Student: How does a small protein grip a site where greasy side chains lie among charged loops? It has to cover the former without stranding the latter away from water. The target is UPF0301 protein Nmul_A2478, from Pseudomonadota, and the design is a 67-residue minibinder.

Target: MQSVDLTHHFLIAMPAMTDPFFAKTLTYICEHSDQGALGLVVNRPIDLTLKDLLDQLDISSDDQLTRRFPIMFGGPIQLDRGFVLHQPVGEWQSTMAVNDDVGLTTSLDILRAIANGESPRQLLVALGYSGWAPGQIEHELSRNAWLTVPASPAIIFELPAEERLTAAMRLLGVDFSSLSDEVGHA

Starting binder: MEFFYVPYSFVKDVLVRQFRRYIRRASRRGKLSESKRRELEELARRLEENGDDRRALYKVIYYLSLE

In silico complex, binder last:
């Protein structure tokens, strides 16, 4: 039985995370149920712009937005799959409403809309995802692998990637340096 | 749910390019021993030559996350 719904939450990797792959990550949970969870790391850009992605997909773009728009590494699973987080929720072919405020779209039509100057007001584009099997995220939380906080869309859509983790930690009022060796000083 | 896809080889080539840039920067800053630099260059070569080498891929992603 699931006691907490982490949909539309950030996971903040604890400094002592034993898997160094997730060290210093900020992950946005798009879906959490008794079937597991799906998340996107939102603070790791890859050396790829949206224009480069559109070119690879043979989608021509007149929009200057795409030339400098970074693509995120969303997670290690299926790097060939693309995800667009956006506001407003929208109604593209494969849109899942994360909540009333944020949509997740995986269909090509949103990219064609972006290329044609019809972009959502706010967007983040990622390749690959992070996944949790049923019960897995709950188990990891019980072992203090993550801190959780309700997500702020402004952190996802309005901050540069390198500022997002610190901003999320401020939502909790936690300073990671205070959780290190200095906690042991008396 | 339908997904748009990007060829995996394209993503792999981007990651290899980014990783080689990391090696050059770390080497110029004196942050890599000669043996570690050779190890990382071999890792880049393995992934470039065999894009299906998932162990090499995950190691590359790990090192890129240290920046």
């Amino acid at each position: 039985m699931q006691s907490v719904d982490l949909t539309h939450h950030f996971l903040i990797a604890m400094p002592a995370m034993t898997d160094p792959f997730f060290a210093k990550t900020l992950t946005y949970i798009c879906e959490h149920s008794d079937q597991g969870a799906l998340g996107l790391v939102v603070n790791r850009p890859i050396d790829l712009t949206l224009k480069d992605l559109l070119d690879q997909l043979d989608i021509s773009s007149d929009d200057q937005l795409t030339r400098r728009f970074p693509i995120m590494f969303g997670g290690p699973i299926q790097l060939d799959r693309g995800f667009v987080l956006h506001q407003p929720v929208g109604e593209w072919q494969s849109t899942m409403a994360v909540n009333d405020d944020v949509g997740l779209t995986t269909s090509l039509d949103i990219l064609r809309a972006i290329a044609n100057g019809e972009s959502p007001r706010q967007l983040l584009v990622a390749l690959g995802y992070s996944g949790w099997a049923p019960g897995q995220i709950e188990h990891e939380l019980s072992r203090n692998a993550w801190l959780t906080v309700p997500a702020s869309p402004a952190i996802i859509f309005e901050l540069p990637a390198e500022e997002r983790l610190t901003a999320a930690m401020r939502l909790l009022g936690v300073d990671f340096s205070s959780l290190s060796d200095e906690v042991g000083h008396a | 749910m339908e997904f748009f896809y990007v060829p995996y080889s394209f993503v792999k080539d981007v990651l290899v390019r980014q990783f080689r840039r990391y090696i050059r920067r770390a080497s110029r800053r004196g942050k890599l021993s000669e043996s570690k630099r050779r190890e990382l260059e071999e890792l880049a070569r393995r992934l470039e030559e065999n894009g299906d080498d998932r162990r090499a891929l995950y190691k590359v992603i790990y090192y890129l996350s240290l920046e």

Tutor: All the structures and outcomes here are computed, not measured. Each mutant is built on the running best and compared with it.

Student: Take F10M with R21M. Binder Phe10 rests on target Leu48 and Gln56, and binder Arg21 forms a salt bridge with target Asp47.

Tutor: The prediction is about level, so the starting design stays. Met10 keeps both neighbours, while Met21 has no steady contact. That salt bridge may be dispensable, though paired substitutions can mask each other.

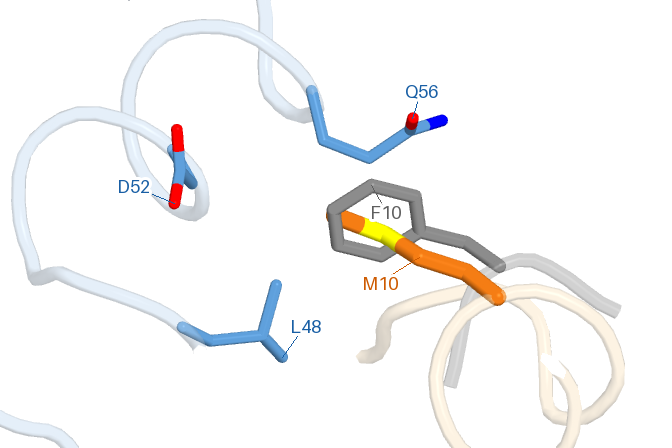
F10M near target Leu48, Asp52 and Gln56, with the old side chain gray, the new one orange and target residues blue. Throughout, dashed lines are the polar contacts of just the one model drawn; the text counts only contacts that most of the models share.

Student: What about V6L with F10Y? Binder Val6 touches target Leu53 and makes a backbone hydrogen bond with target Asp80; Phe10 sits as before.

Tutor: This mutant is expected to be a stronger binder and becomes the running best. Leu6 keeps Val6's contacts and also reaches target Leu57 and Leu127, while Tyr10 keeps Phe10's partners. Fuller hydrophobic packing is a plausible reason, but neither substitution is tested alone.

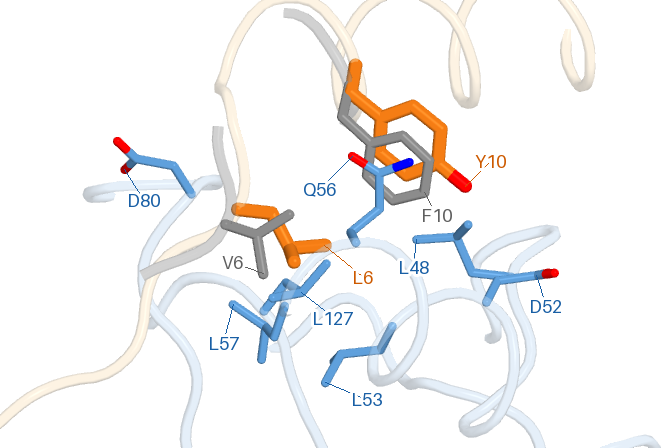
V6L and F10Y among target Leu48, Leu53, Gln56, Leu57 and Leu127.

Student: And R54V? Binder Arg54, in the third helix, only grazes target Pro76.

Tutor: The predicted standing hardly moves, and it isn't kept. Val54 makes no lasting contact, and there was probably little to lose.

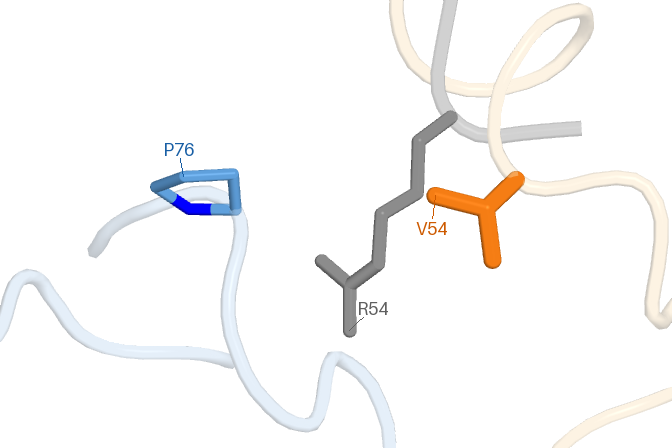
R54V beside target Pro76.

Student: How does F4Y fare? Binder Phe4 nestles among target Leu53, Gly82, Val84, Thr106, Leu108 and Leu111, with backbone hydrogen bonds to Gly82 and Thr106.

Tutor: It is expected to be a much weaker binder and is dropped. The prediction cannot place it reliably, so there are no new contacts to read. Presumably this largely nonpolar pocket lacks room or a hydrogen-bond partner for the added hydroxyl.

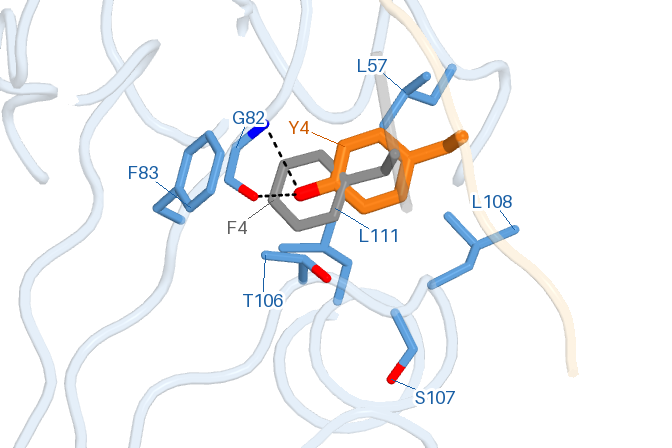
F4Y with target Gly82, Thr106, Leu108 and Leu111.

Student: What of K59R? Binder Lys59 has no steady partner on the target.

Tutor: It ties in the prediction, and lysine stays. Arg59 finds no partner either, and the charge is unchanged.

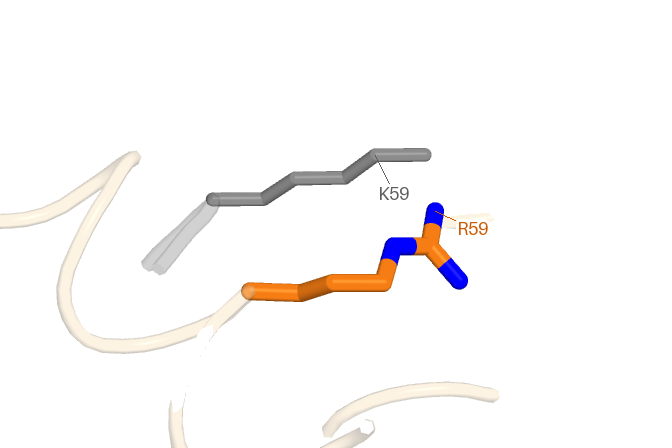
K59R, with no target residue close enough to draw.

Student: Then Y58G? Binder Tyr58 lies against target Pro76.

Tutor: It comes out ahead in the prediction and is carried forward. Gly58 just brushes target Pro20 and Phe21, but binder Arg54 now hydrogen-bonds to the backbone of Pro76, and binder Leu57 meets Phe21. Glycine usually destabilizes a helix, yet here removing the ring seems to let its neighbours settle against the target.

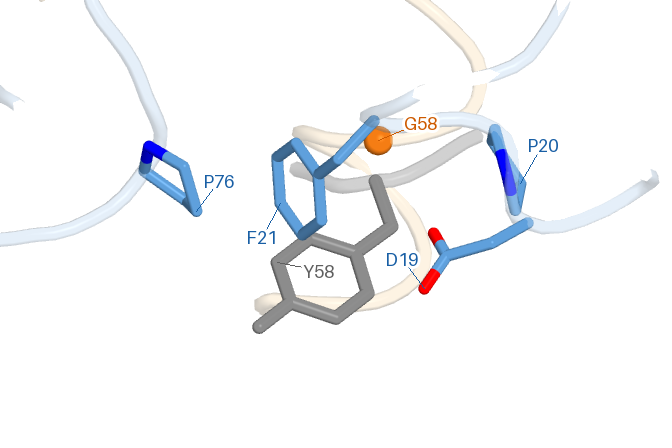
Y58G near target Pro20, Phe21 and Pro76.

Student: Consider Y5R with L6I. Binder Tyr5 lies on target Asp80 and Arg81. Binder Leu6 touches target Leu53, Leu57 and Leu127, and bonds to Asp80 through the backbone.

Tutor: The pair is expected to make a stronger binder and joins the running best. Arg5 keeps both neighbours and forms a salt bridge with Asp80, despite Arg81's like charge nearby. Ile6 retains Leu6's contacts and adds target Gln56. Charge pairing or side-chain shape could be responsible; this mutant cannot separate them.

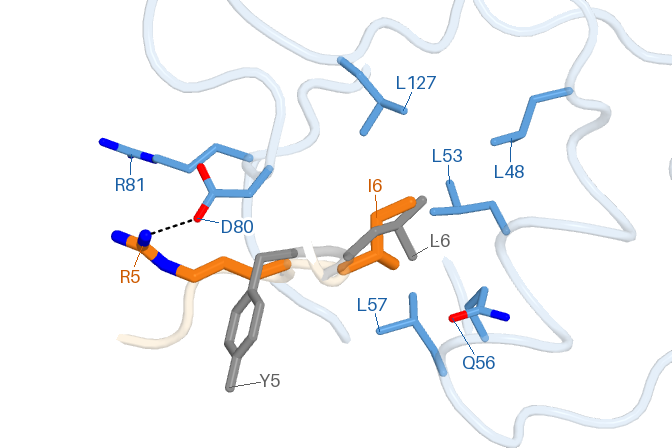
Y5R and L6I with target Leu53, Gln56, Leu57, Asp80, Arg81 and Leu127.

Student: What happens with G58F, given binder Gly58's faint contact with target Pro20 and Phe21?

Tutor: It comes out far behind in the prediction, so glycine stays. Phe58 touches target Phe21 and Pro76, but binder Arg54 stops packing against Pro76, and binder Leu57 loses Phe21. Like tyrosine, it probably acts as a wedge, gaining contacts at its neighbours' expense.

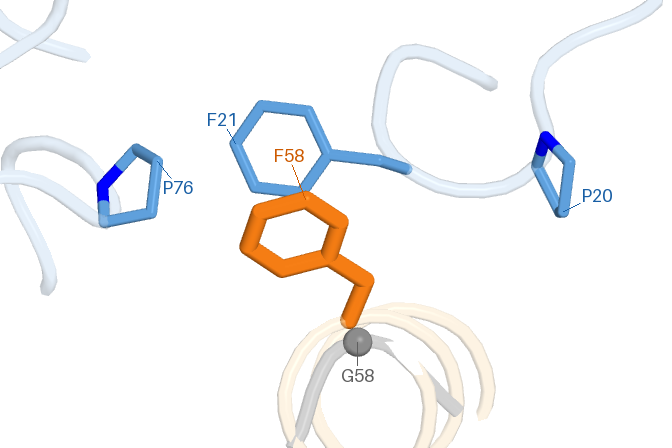
G58F facing target Pro20, Phe21 and Pro76.

Student: And I6L with R54V? Binder Ile6 touches target Leu53, Gln56, Leu57 and Leu127. Binder Arg54 now rests on target Pro76 and bonds to its backbone.

Tutor: A much weaker binder is expected, and neither substitution is kept. Leu6 has the same partners as Ile6, while Val54 trades Pro76 for target Phe21. The lost hydrogen bond may matter, as may the altered branching at position 6, but the blame cannot be divided.

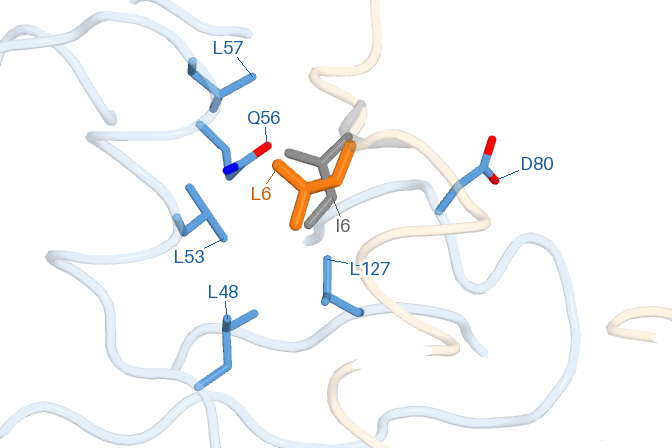
I6L among target Leu53, Gln56, Leu57 and Leu127.

Student: What about E2K? Binder Glu2 skims target Gln93, Ser94, Thr106 and Ser107.

Tutor: Reversing the charge leaves the prediction about even, so Glu2 remains. Lys2 makes backbone hydrogen bonds with Ser94 and Thr106, which need no particular side chain.

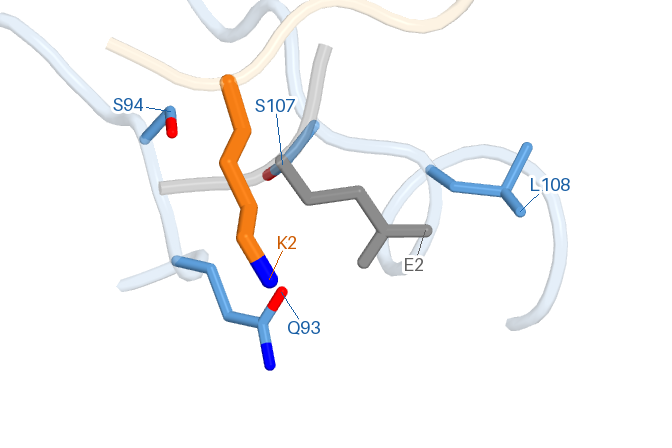
E2K near target Gln93, Ser94 and Ser107.

Student: And E2L, replacing that same lightly touching glutamate?

Tutor: It comes out neither ahead nor behind in the prediction and isn't adopted. Leu2 makes those backbone bonds and leans on target Gln93 and Ser107, while binder Arg5 loses its salt bridge. Position 2 appears tolerant, and that bridge may not be essential.

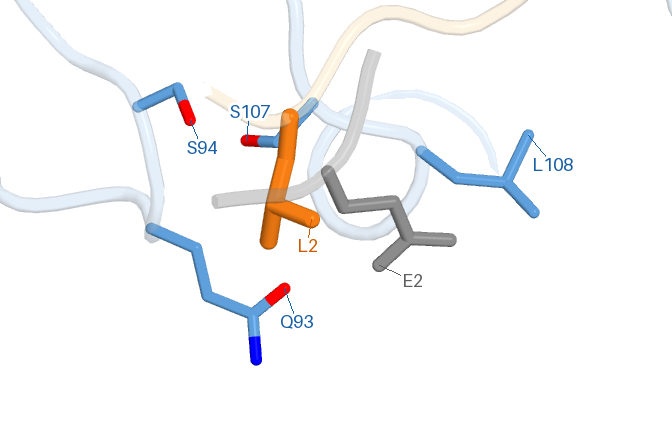
E2L near target Gln93, Ser94 and Ser107.

Student: How about R54V with Y63E? Binder Arg54 holds target Pro76, and binder Tyr63 has no regular contact.

Tutor: The predicted result is a draw, and the running best stands. Val54 again meets target Phe21, and Glu63 finds no partner. So losing the Pro76 hydrogen bond is not always costly, unless Glu63 somehow compensates.

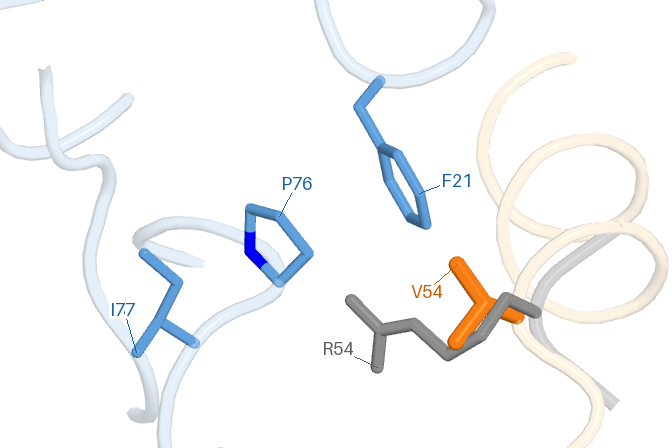
R54V with target Phe21, Pro76 and Ile77.

Student: Suppose R54V comes with K59R. Binder Arg54 has that same hold on Pro76, and binder Lys59 now just reaches target Pro20.

Tutor: That mutant falls far behind in the prediction and is set aside. Val54 touches Phe21, and Arg59 only grazes Pro20. Each substitution alone was neutral in an earlier design, and the contacts don't explain this drop.

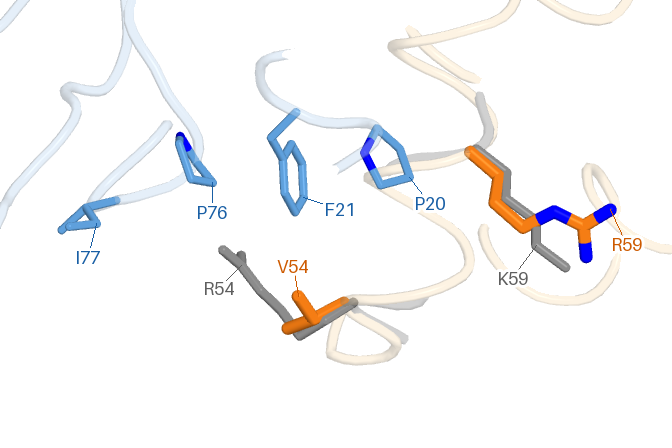
R54V and K59R near target Pro20, Phe21 and Pro76.

Student: What of L57T with G58A? Binder Leu57 sits on target Phe21 and Leu79, and binder Gly58 brushes target Pro20 and Phe21.

Tutor: This is expected to be a far weaker binder, so both old residues stay. Thr57 loses Phe21 and scarcely reaches Leu79, Ala58 presses on Phe21, and binder Arg54 loses its hydrogen bond. Poorer hydrophobic cover at 57, crowding at 58, or both could account for it.

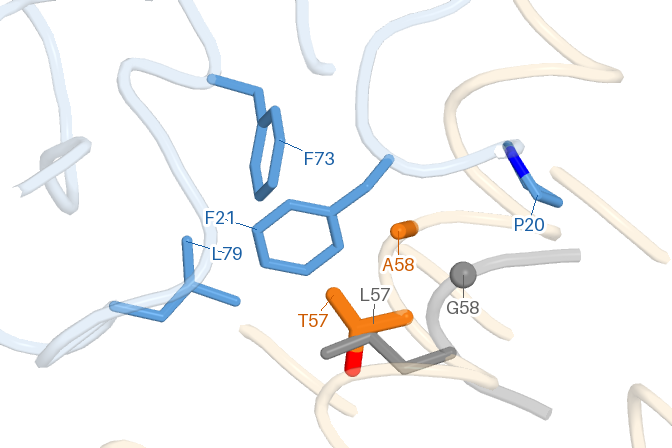
L57T and G58A with target Pro20, Phe21, Phe73 and Leu79.

Student: And R54N with L66Q? Binder Arg54 bonds to target Pro76, while binder Leu66 lightly touches target Lys24.

Tutor: It comes out behind in the prediction and is not kept. Asn54 gives up Pro76 and only skims target Phe21, though Gln66 gains a hydrogen bond to Lys24. Asparagine may be too short, and it suits helices poorly, but Gln66 could share the blame.

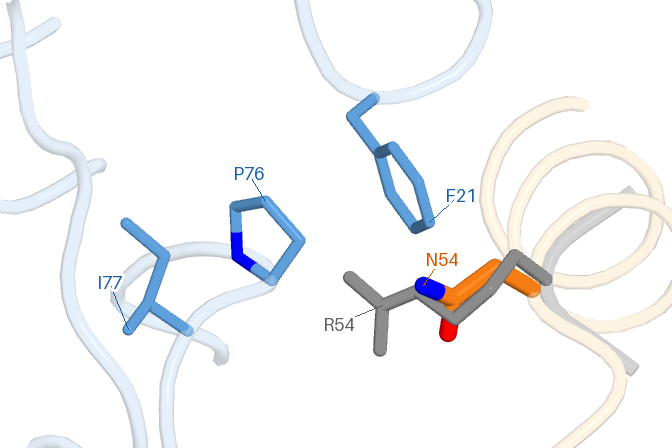
R54N near target Phe21, Pro76 and Ile77.

Student: Which design is best overall?

Tutor: The one carrying Y5R, V6I, F10Y and Y58G. It is expected to be a much stronger binder than the start, and its interface is predicted with confidence.

Final binder: MEFFRIPYSYVKDVLVRQFRRYIRRASRRGKLSESKRRELEELARRLEENGDDRRALGKVIYYLSLE

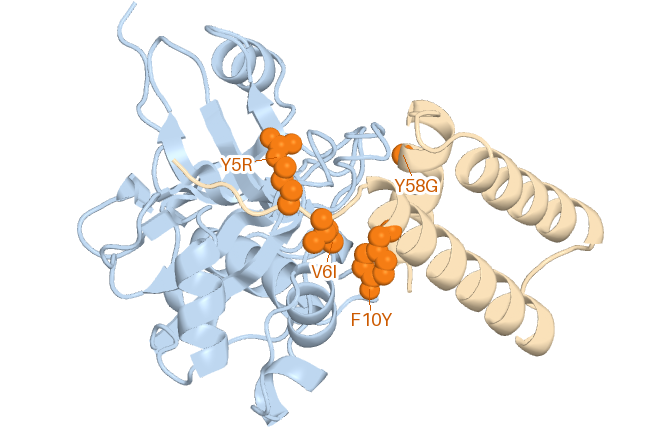
The whole final complex, with the target pale blue, the binder pale orange and side chains that differ from the start as orange spheres.

Student: So what does this target want from a binder?

Tutor: The predictions favor an opening stretch anchored by backbone hydrogen bonds, with phenylalanine at binder position 4 in the pocket formed by target Val84, Leu108 and Leu111. They favor a sizeable aliphatic side chain at 6 against the target's leucines, best seen as isoleucine alongside Arg5, which faces target Asp80. Binder Tyr10 covers target Leu48, and binder Gln18 and Arg21 meet target Asp47, though their individual worth is unsettled.

On the binder's third helix, they favor glycine at 58, leaving room for Leu57 to reach target Phe21 and for Arg54 to bond with target Pro76. Binder position 2 takes varied side chains. Avoid tyrosine at 4 and aromatic rings at 58, and be wary of shortening binder Leu57 or Arg54, since most paired substitutions that do so come out behind in the prediction.